User: How does this 88-residue minibinder sit on its target, a thioredoxin family protein from Thermoproteota?

Target: MARAIKLVLVTAKHLPQHRYFEKLAKELSSKLGVDLEIREEDYEFLSNYGQKDEFGMAWAPQLFVVLEDGSVKIVLSQLPIDATTLKIDLEKAKAEALENLKKLGVSIAE

Starting design: GETPEEQRRKFMLVHIKLHTLLAQVLFAAPDIEKVDELMDAAYALKKEYEDDPELKDMIEKMLEKMEELVREFREARRRIEARRRGGR

In silico complex, binder last:
């Protein structure tokens, strides 16, 4: 079991995904009972800890958890699209984030 | 000429612009006119940097991804419209 000490959202206000990531991050912060840190355009943090594409470049937004052992792990890096409606599937995004936390051994309040 | 550090920074900034455009295409998807406007902006970046081989290569690969996404949206929309008209 791993103890989360905070969530870190690296984002940018001009991005269309920002408000969705921010909402999800705040919900998860409440569920985990930890503080949420929001970093505006912190590309160094993304380069160090973020998911990267085939060019070796990370993107924003990405949501991270900082664990008690000092490690930084990805919680969510993309918002899934429902192929039948062509809309963002926020419930699936939340489910994916919760599943990733479970895989890391982080306890989640129900 | 540019130093390697200056070239890396330019690459990063252009990649950020393309990734922003890709995100905007994803969110505009039901609006074909808006998608076309965003793709035009991406093609303008290709023209702007056509004389930089490293940036040109990255831009072309990103455009391929965006073009495939647009094709998938148009295909999905055609299926939705065909289903509404008669389930064909």
């Amino acid at each position: 079991m791993a103890r989360a000490i905070k969530l870190v959202l690296v984002t940018a206000k001009h991005l269309p995904q920002h408000r969705y990531f921010e909402k999800l991050a705040k919900e998860l912060s409440s569920k985990l009972g930890v503080d949420l840190e929001i970093r505006e355009e912190d590309y160094e943090f993304l380069s160090n800890y973020g998911q990267k594409d085939e060019f070796g470049m990370a993107w924003a937004p990405q949501l991270f958890v900082v664990l008690e052992d000092g490690s930084v792990k990805i919680v969510l890096s993309q918002l899934p699209i429902d192929a039948t409606t062509l809309k963002i599937d926020l419930e699936k995004a939340k489910a994916e984030a919760l599943e990733n936390l479970k895989k890391l051994g982080v306890s989640i309040a129900e | 000429g540019e130093t390697p550090e200056e070239q890396r920074r330019k690459f990063m900034l252009v990649h950020i612009k393309l990734h922003t455009l890709l995100a905007q295409v994803l969110f505009a998807a039901p609006d074909i006119e808006k998608v076309d406007e965003l793709m035009d902006a991406a093609y303008a970046l290709k023209k702007e940097y056509e004389d930089d081989p490293e940036l040109k290569d990255m831009i072309e690969k990103m455009l391929e991804k965006m073009e495939e996404l647009v094709r998938e949206f148009r295909e999905a929309r055609r299926r939705i419209e065909a289903r509404r008209r008669g389930g064909r």

Advisor: Every structure and outcome here is computed, not measured. The binder's first helix supplies most of the interface. At one end, Phe11, Met12 and His15 gather around target Met57, with His15 hydrogen bonding to target Asp53. Further along, Ala23, Gln24 and Phe27 cover target Pro16. The third helix rests against target Phe55 and Leu86 and forms a salt bridge with target Glu54.

User: What affinity change is expected from mutating the binder's phenylalanine 11 to tryptophan and threonine 20 to isoleucine?

Advisor: A large predicted decrease, so the starting design remains the current lead. Phe11 lies against target Phe55 and Met57, and Thr20 against target Leu15. The larger replacements may crowd the first helix, but the variant cannot be placed reliably, leaving the cause unclear.

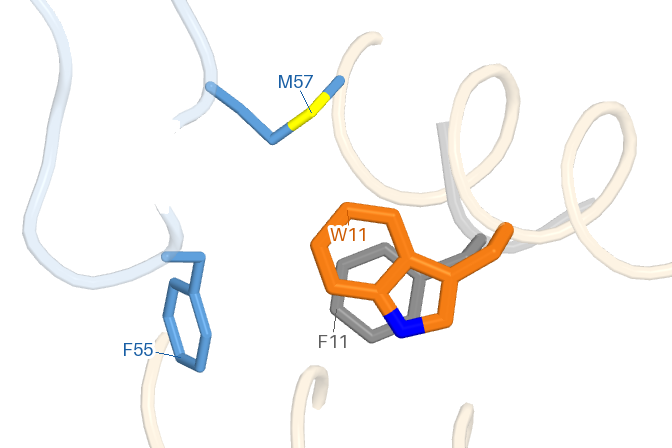
Phenylalanine 11 to tryptophan beside target Phe55 and Met57, with the old side chain gray, the new one orange and target residues blue. Only one of the repeated predictions is pictured each time, with dashes for its possible hydrogen bonds; the text follows the consensus of the predictions, so the two can differ.

User: How do proline 30 to alanine and isoleucine 32 to glutamate alter recognition of the target?

Advisor: Predicted recognition improves, and both mutations carry forward. Neither original residue holds a steady contact. Now Ala30, in a loop, grazes target Leu86, and neighbouring Ala29 settles against it, while Glu32 in the second helix stays out of contact. Removing the rigid proline may let the loop adjust, though either mutation could be responsible.

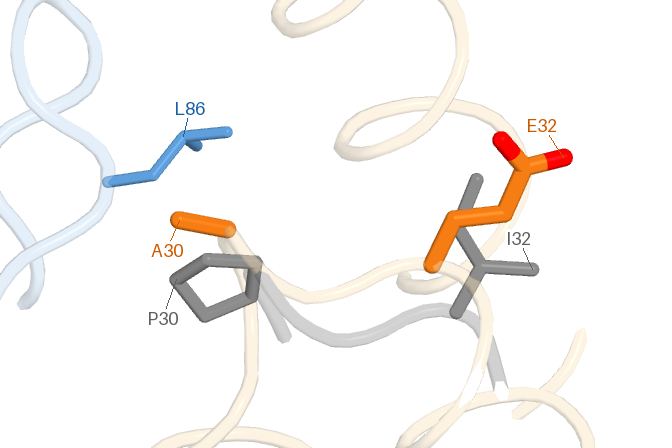
Proline 30 to alanine and isoleucine 32 to glutamate, with target Leu86.

User: Should phenylalanine 27 to leucine with phenylalanine 73 to lysine be avoided?

Advisor: Yes, predicted binding drops sharply. Leu27 keeps target Pro16, Tyr20 and Ile88 but loses Gln17 and Leu79. Lys73, on the third helix, still meets target Leu86, while binder Ala29 lets go of it. Putting a charge beside that hydrophobic residue is a plausible cost.

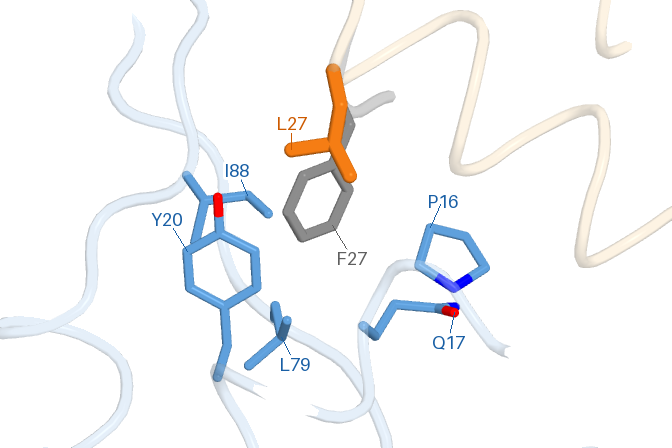
Phenylalanine 27 to leucine, with target Pro16, Gln17, Tyr20, Leu79 and Ile88.

User: Before I order histidine 19 to methionine with phenylalanine 27 to isoleucine, does the pair hurt binding?

Advisor: No, it is predicted to help, and this becomes the current lead. Met19 lies against target Trp59 as histidine did, and its flexible, nonpolar chain may suit that ring better. Binder Thr20 shifts from target Leu15 to Pro16. Ile27 gives up the same contacts as Leu27, so those losses alone probably do not explain the previous drop.

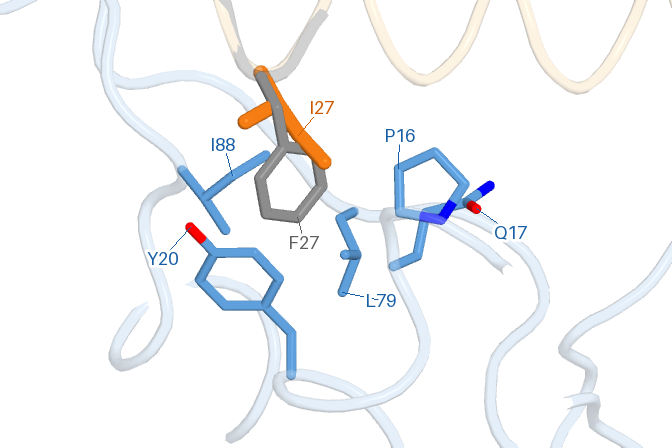
Phenylalanine 27 to isoleucine, with target Pro16, Gln17, Tyr20, Leu79 and Ile88.

User: How do methionine 19 to leucine and alanine 29 to tryptophan affect the bound state?

Advisor: The modelled bound state is strongly destabilised. In the current lead, Met19 touches target Trp59 and Ala29 touches target Leu86, but no dependable arrangement emerges for the variant. Tryptophan may be too bulky for the loop, or branched leucine may fit poorly.

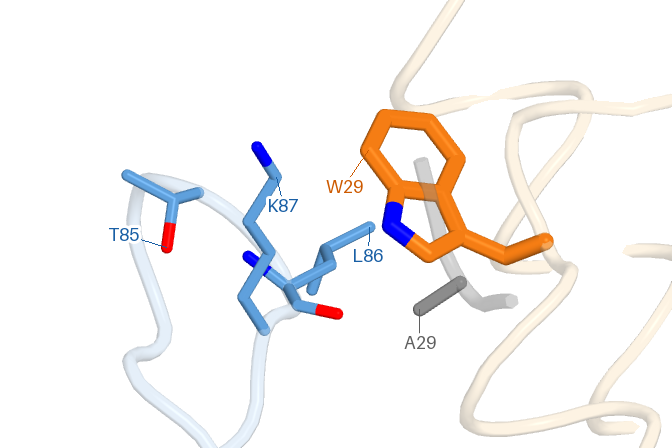
Alanine 29 to tryptophan, with target Thr85, Leu86 and Lys87.

User: What is the expected affinity change for methionine 12 to leucine with threonine 20 to asparagine?

Advisor: A predicted decrease. Position 12 still meets target Met57 and position 20 still meets target Pro16, so the contacts do not explain the loss.

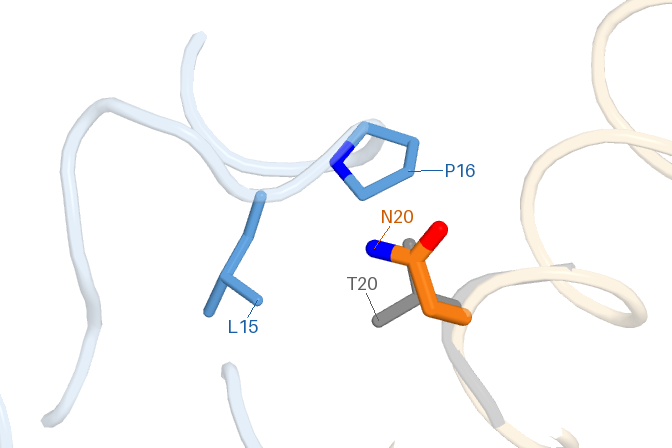
Threonine 20 to asparagine, with target Leu15 and Pro16.

User: What happens to recognition with isoleucine 16 to arginine and alanine 23 to glutamine?

Advisor: It is predicted to improve, and both join the current lead. Arg16 leans on target Tyr43 as isoleucine did. Gln23 keeps alanine's contacts with target Pro16 and Gln17 and adds a hydrogen bond to the backbone of target Ala60. That bond may outweigh binder Ile27 slipping off target Ile88, although arginine could also contribute.

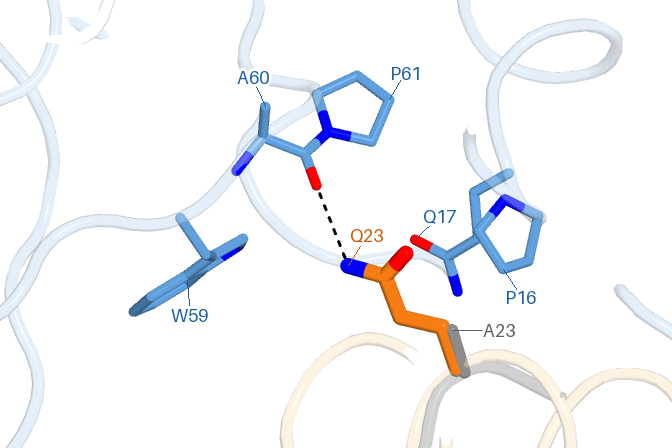
Alanine 23 to glutamine, with target Pro16, Gln17, Trp59, Ala60 and Pro61.

User: Should I steer clear of methionine 62 to phenylalanine with leucine 69 to glutamate?

Advisor: Yes, predicted binding drops. Phe62 keeps methionine's contact with target Phe55, and position 69 has no consistent partner either way. Elsewhere, binder Lys61 gains a salt bridge to target Glu54, but binder Leu26 and Phe73 lose target Ile81, and binder Ile80 loses target Thr85. The mutations may shift the third helix, where both sit.

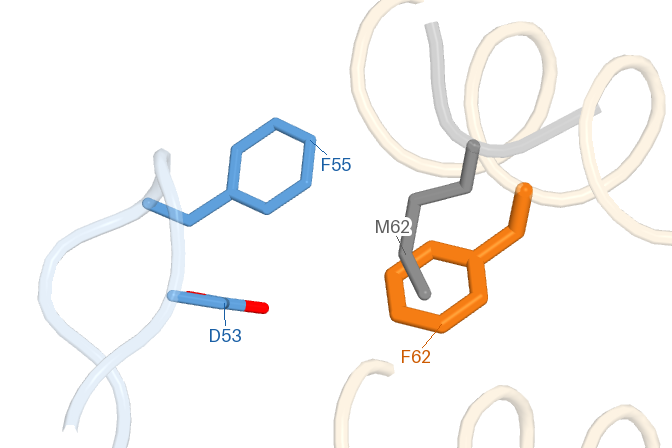
Methionine 62 to phenylalanine, with target Asp53 and Phe55.

User: Before glutamine 23 to leucine with methionine 62 to leucine goes on the order sheet, does it hurt binding?

Advisor: Yes, binding is expected to suffer. Leu62 still touches target Phe55. Leu23 retains target Gln17 but loses Pro16 and the hydrogen bond to Ala60, which a hydrocarbon side chain cannot make. That suggests glutamine's amide matters, without ruling out a cost at position 62.

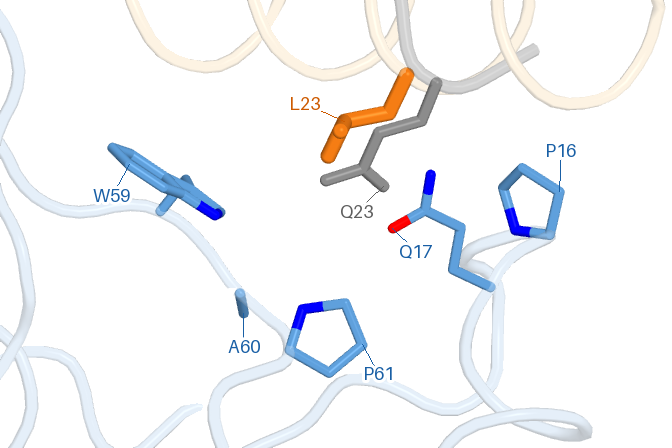
Glutamine 23 to leucine, with target Pro16, Gln17, Trp59, Ala60 and Pro61.

User: How would you characterise the bound state after methionine 12 to glutamate and leucine 26 to glutamine?

Advisor: Essentially unaltered in the prediction, so the current lead stands. Glu12 stays against target Met57. Gln26, on the first helix, keeps target Ile81 and adds a hydrogen bond to target Gln17. A new bond may only repay the cost of taking a polar group out of water.

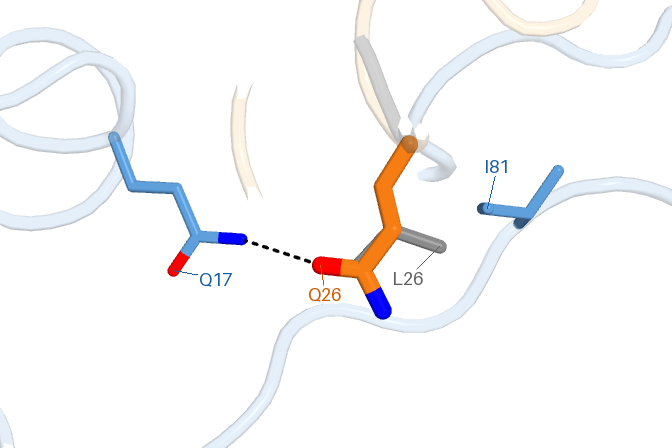
Leucine 26 to glutamine, with target Gln17 and Ile81.

User: What affinity change should I expect from methionine 12 to glutamate with arginine 78 to lysine?

Advisor: None to speak of is predicted. Glu12 again preserves the contact with target Met57, perhaps through the nonpolar stem of its side chain. Neither residue at 78, on the third helix, steadily engages the target.

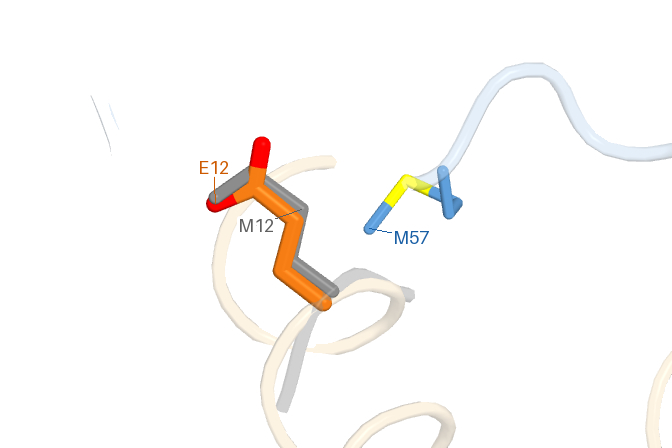
Methionine 12 to glutamate, with target Met57.

User: How do phenylalanine 11 to alanine and lysine 65 to glutamate alter recognition?

Advisor: Predicted recognition is about the same. Ala11 loses target Phe55 and only brushes Met57, and Glu65 gives up the salt bridge to target Glu54. New packing by binder His15 on target Asp53 and binder Met58 on target Met57 may compensate, or the lost contacts may contribute little.

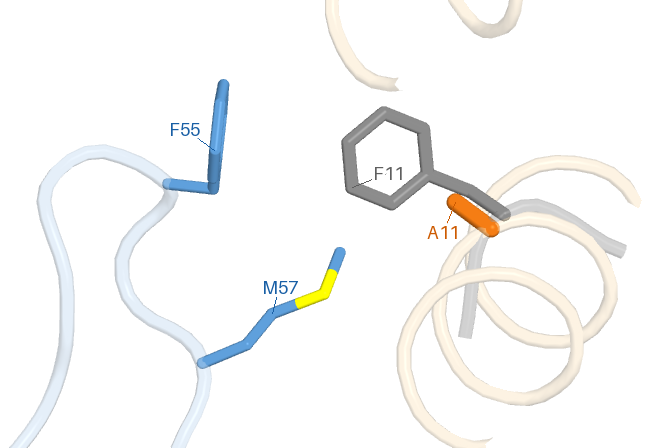
Phenylalanine 11 to alanine, with target Phe55 and Met57.

User: Is arginine 16 to phenylalanine with glutamine 23 to methionine a pair to avoid?

Advisor: Yes, computed binding falls steeply. Position 16 trades target Tyr43 for Leu15. Met23 keeps target Pro16 and Gln17 and adds Trp59, but loses the bond to Ala60. Nonpolar contact seems a poor substitute for that bond, though the change at 16 may share the blame.

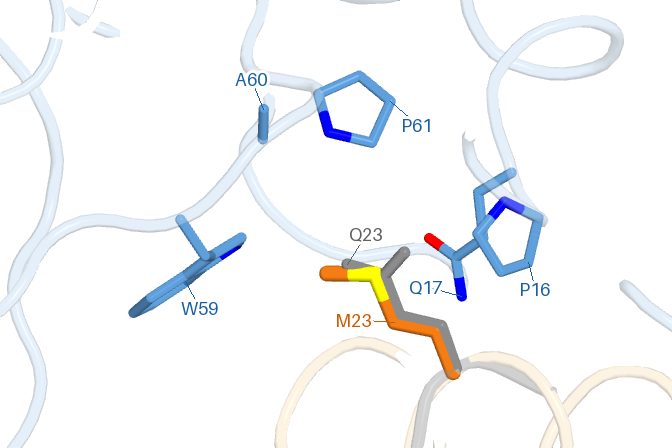
Glutamine 23 to methionine, with target Pro16, Gln17, Trp59, Ala60 and Pro61.

User: If I order leucine 26 to glutamine with alanine 30 to proline, does binding suffer?

Advisor: No, the prediction is essentially neutral. Gln26 again bonds to target Gln17 while keeping Ile81. Pro30 rests on target Leu86, where alanine only skims Thr85 and Leu86. Since proline returns without evident cost, its removal may not explain the earlier gain.

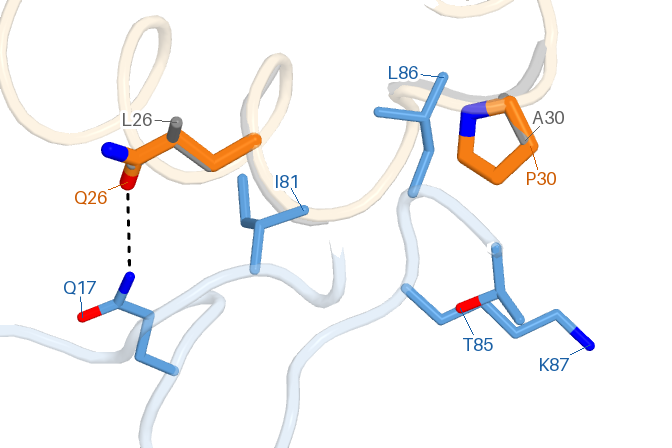
Leucine 26 to glutamine and alanine 30 to proline, with target Gln17, Ile81, Thr85, Leu86 and Lys87.

User: What impact do leucine 26 to glutamine and isoleucine 27 to valine have on the bound state?

Advisor: Its modelled stability hardly changes. The shorter Val27 holds target Pro16 and Tyr20 but loses Gln17. Binder Gln26 hydrogen bonds to that same residue while keeping target Ile81, so the effects may offset each other.

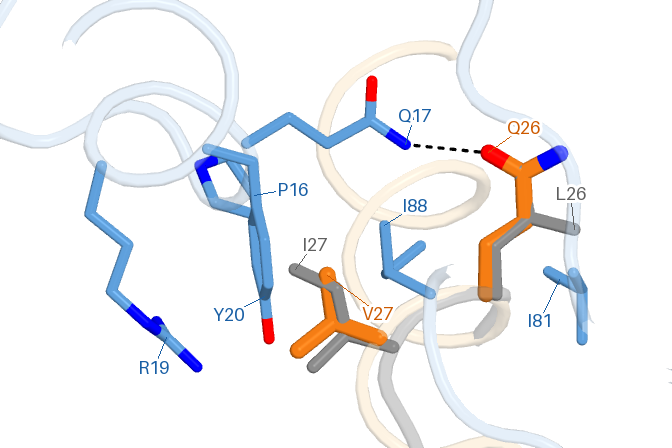
Isoleucine 27 to valine and leucine 26 to glutamine, with target Pro16, Gln17, Tyr20 and Ile81.

User: What is the expected affinity change for phenylalanine 11 to arginine with alanine 29 to serine?

Advisor: A predicted decrease. Arg11 keeps target Met57 but loses Phe55, and binder Met12 comes away from target Met57. Ser29 swaps packing on target Leu86 for a hydrogen bond to its backbone. The Ala11 variant tolerates losing Phe55, so arginine's charge or serine's polarity seems a likelier cause.

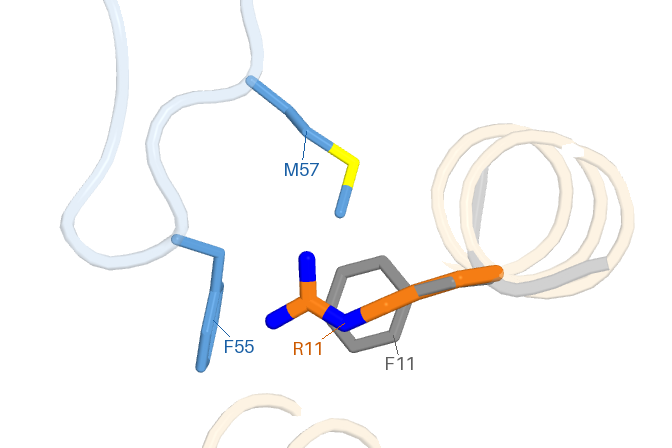
Phenylalanine 11 to arginine, with target Phe55 and Met57.

User: Which design comes out best overall?

Advisor: The current lead, with this sequence: GETPEEQRRKFMLVHRKLMTLLQQVLIAAADEEKVDELMDAAYALKKEYEDDPELKDMIEKMLEKMEELVREFREARRRIEARRRGGR

It carries isoleucine 16 to arginine, histidine 19 to methionine, alanine 23 to glutamine, phenylalanine 27 to isoleucine, proline 30 to alanine and isoleucine 32 to glutamate. Its interface is confidently modelled, and its predicted binding is far better than the starting design's.

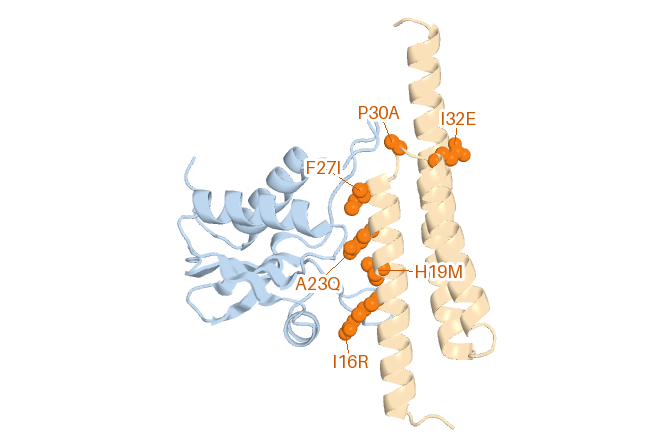
The final complex, with the target pale blue, the binder pale orange and side chains that differ from the start as orange spheres.

User: So what does this target want from a binder?

Advisor: The predictions favour a largely nonpolar interface with a few well-placed polar groups, although paired mutations leave individual contributions uncertain. On the binder's first helix, they favour Arg16 against target Tyr43, flexible Met19 against target Trp59, and isoleucine or valine at 27 against target Pro16 and Tyr20. Gln23 reaches the backbone of target Ala60, and both variants replacing it fare worse. His15, bonded to target Asp53, is never varied.

Beyond that helix, they favour Met62 on target Phe55, and small Ala29 and hydrophobic Phe73 around target Leu86. Binder positions 12, 26, 30, 65 and 78 tolerate some change, and an extra hydrogen bond is no guarantee of a gain. The predictions argue for caution with tryptophan or arginine at 11, replacements for Thr20 or Met62, nonpolar residues at 23, bulky or polar ones at 29, and charges at 69 or 73.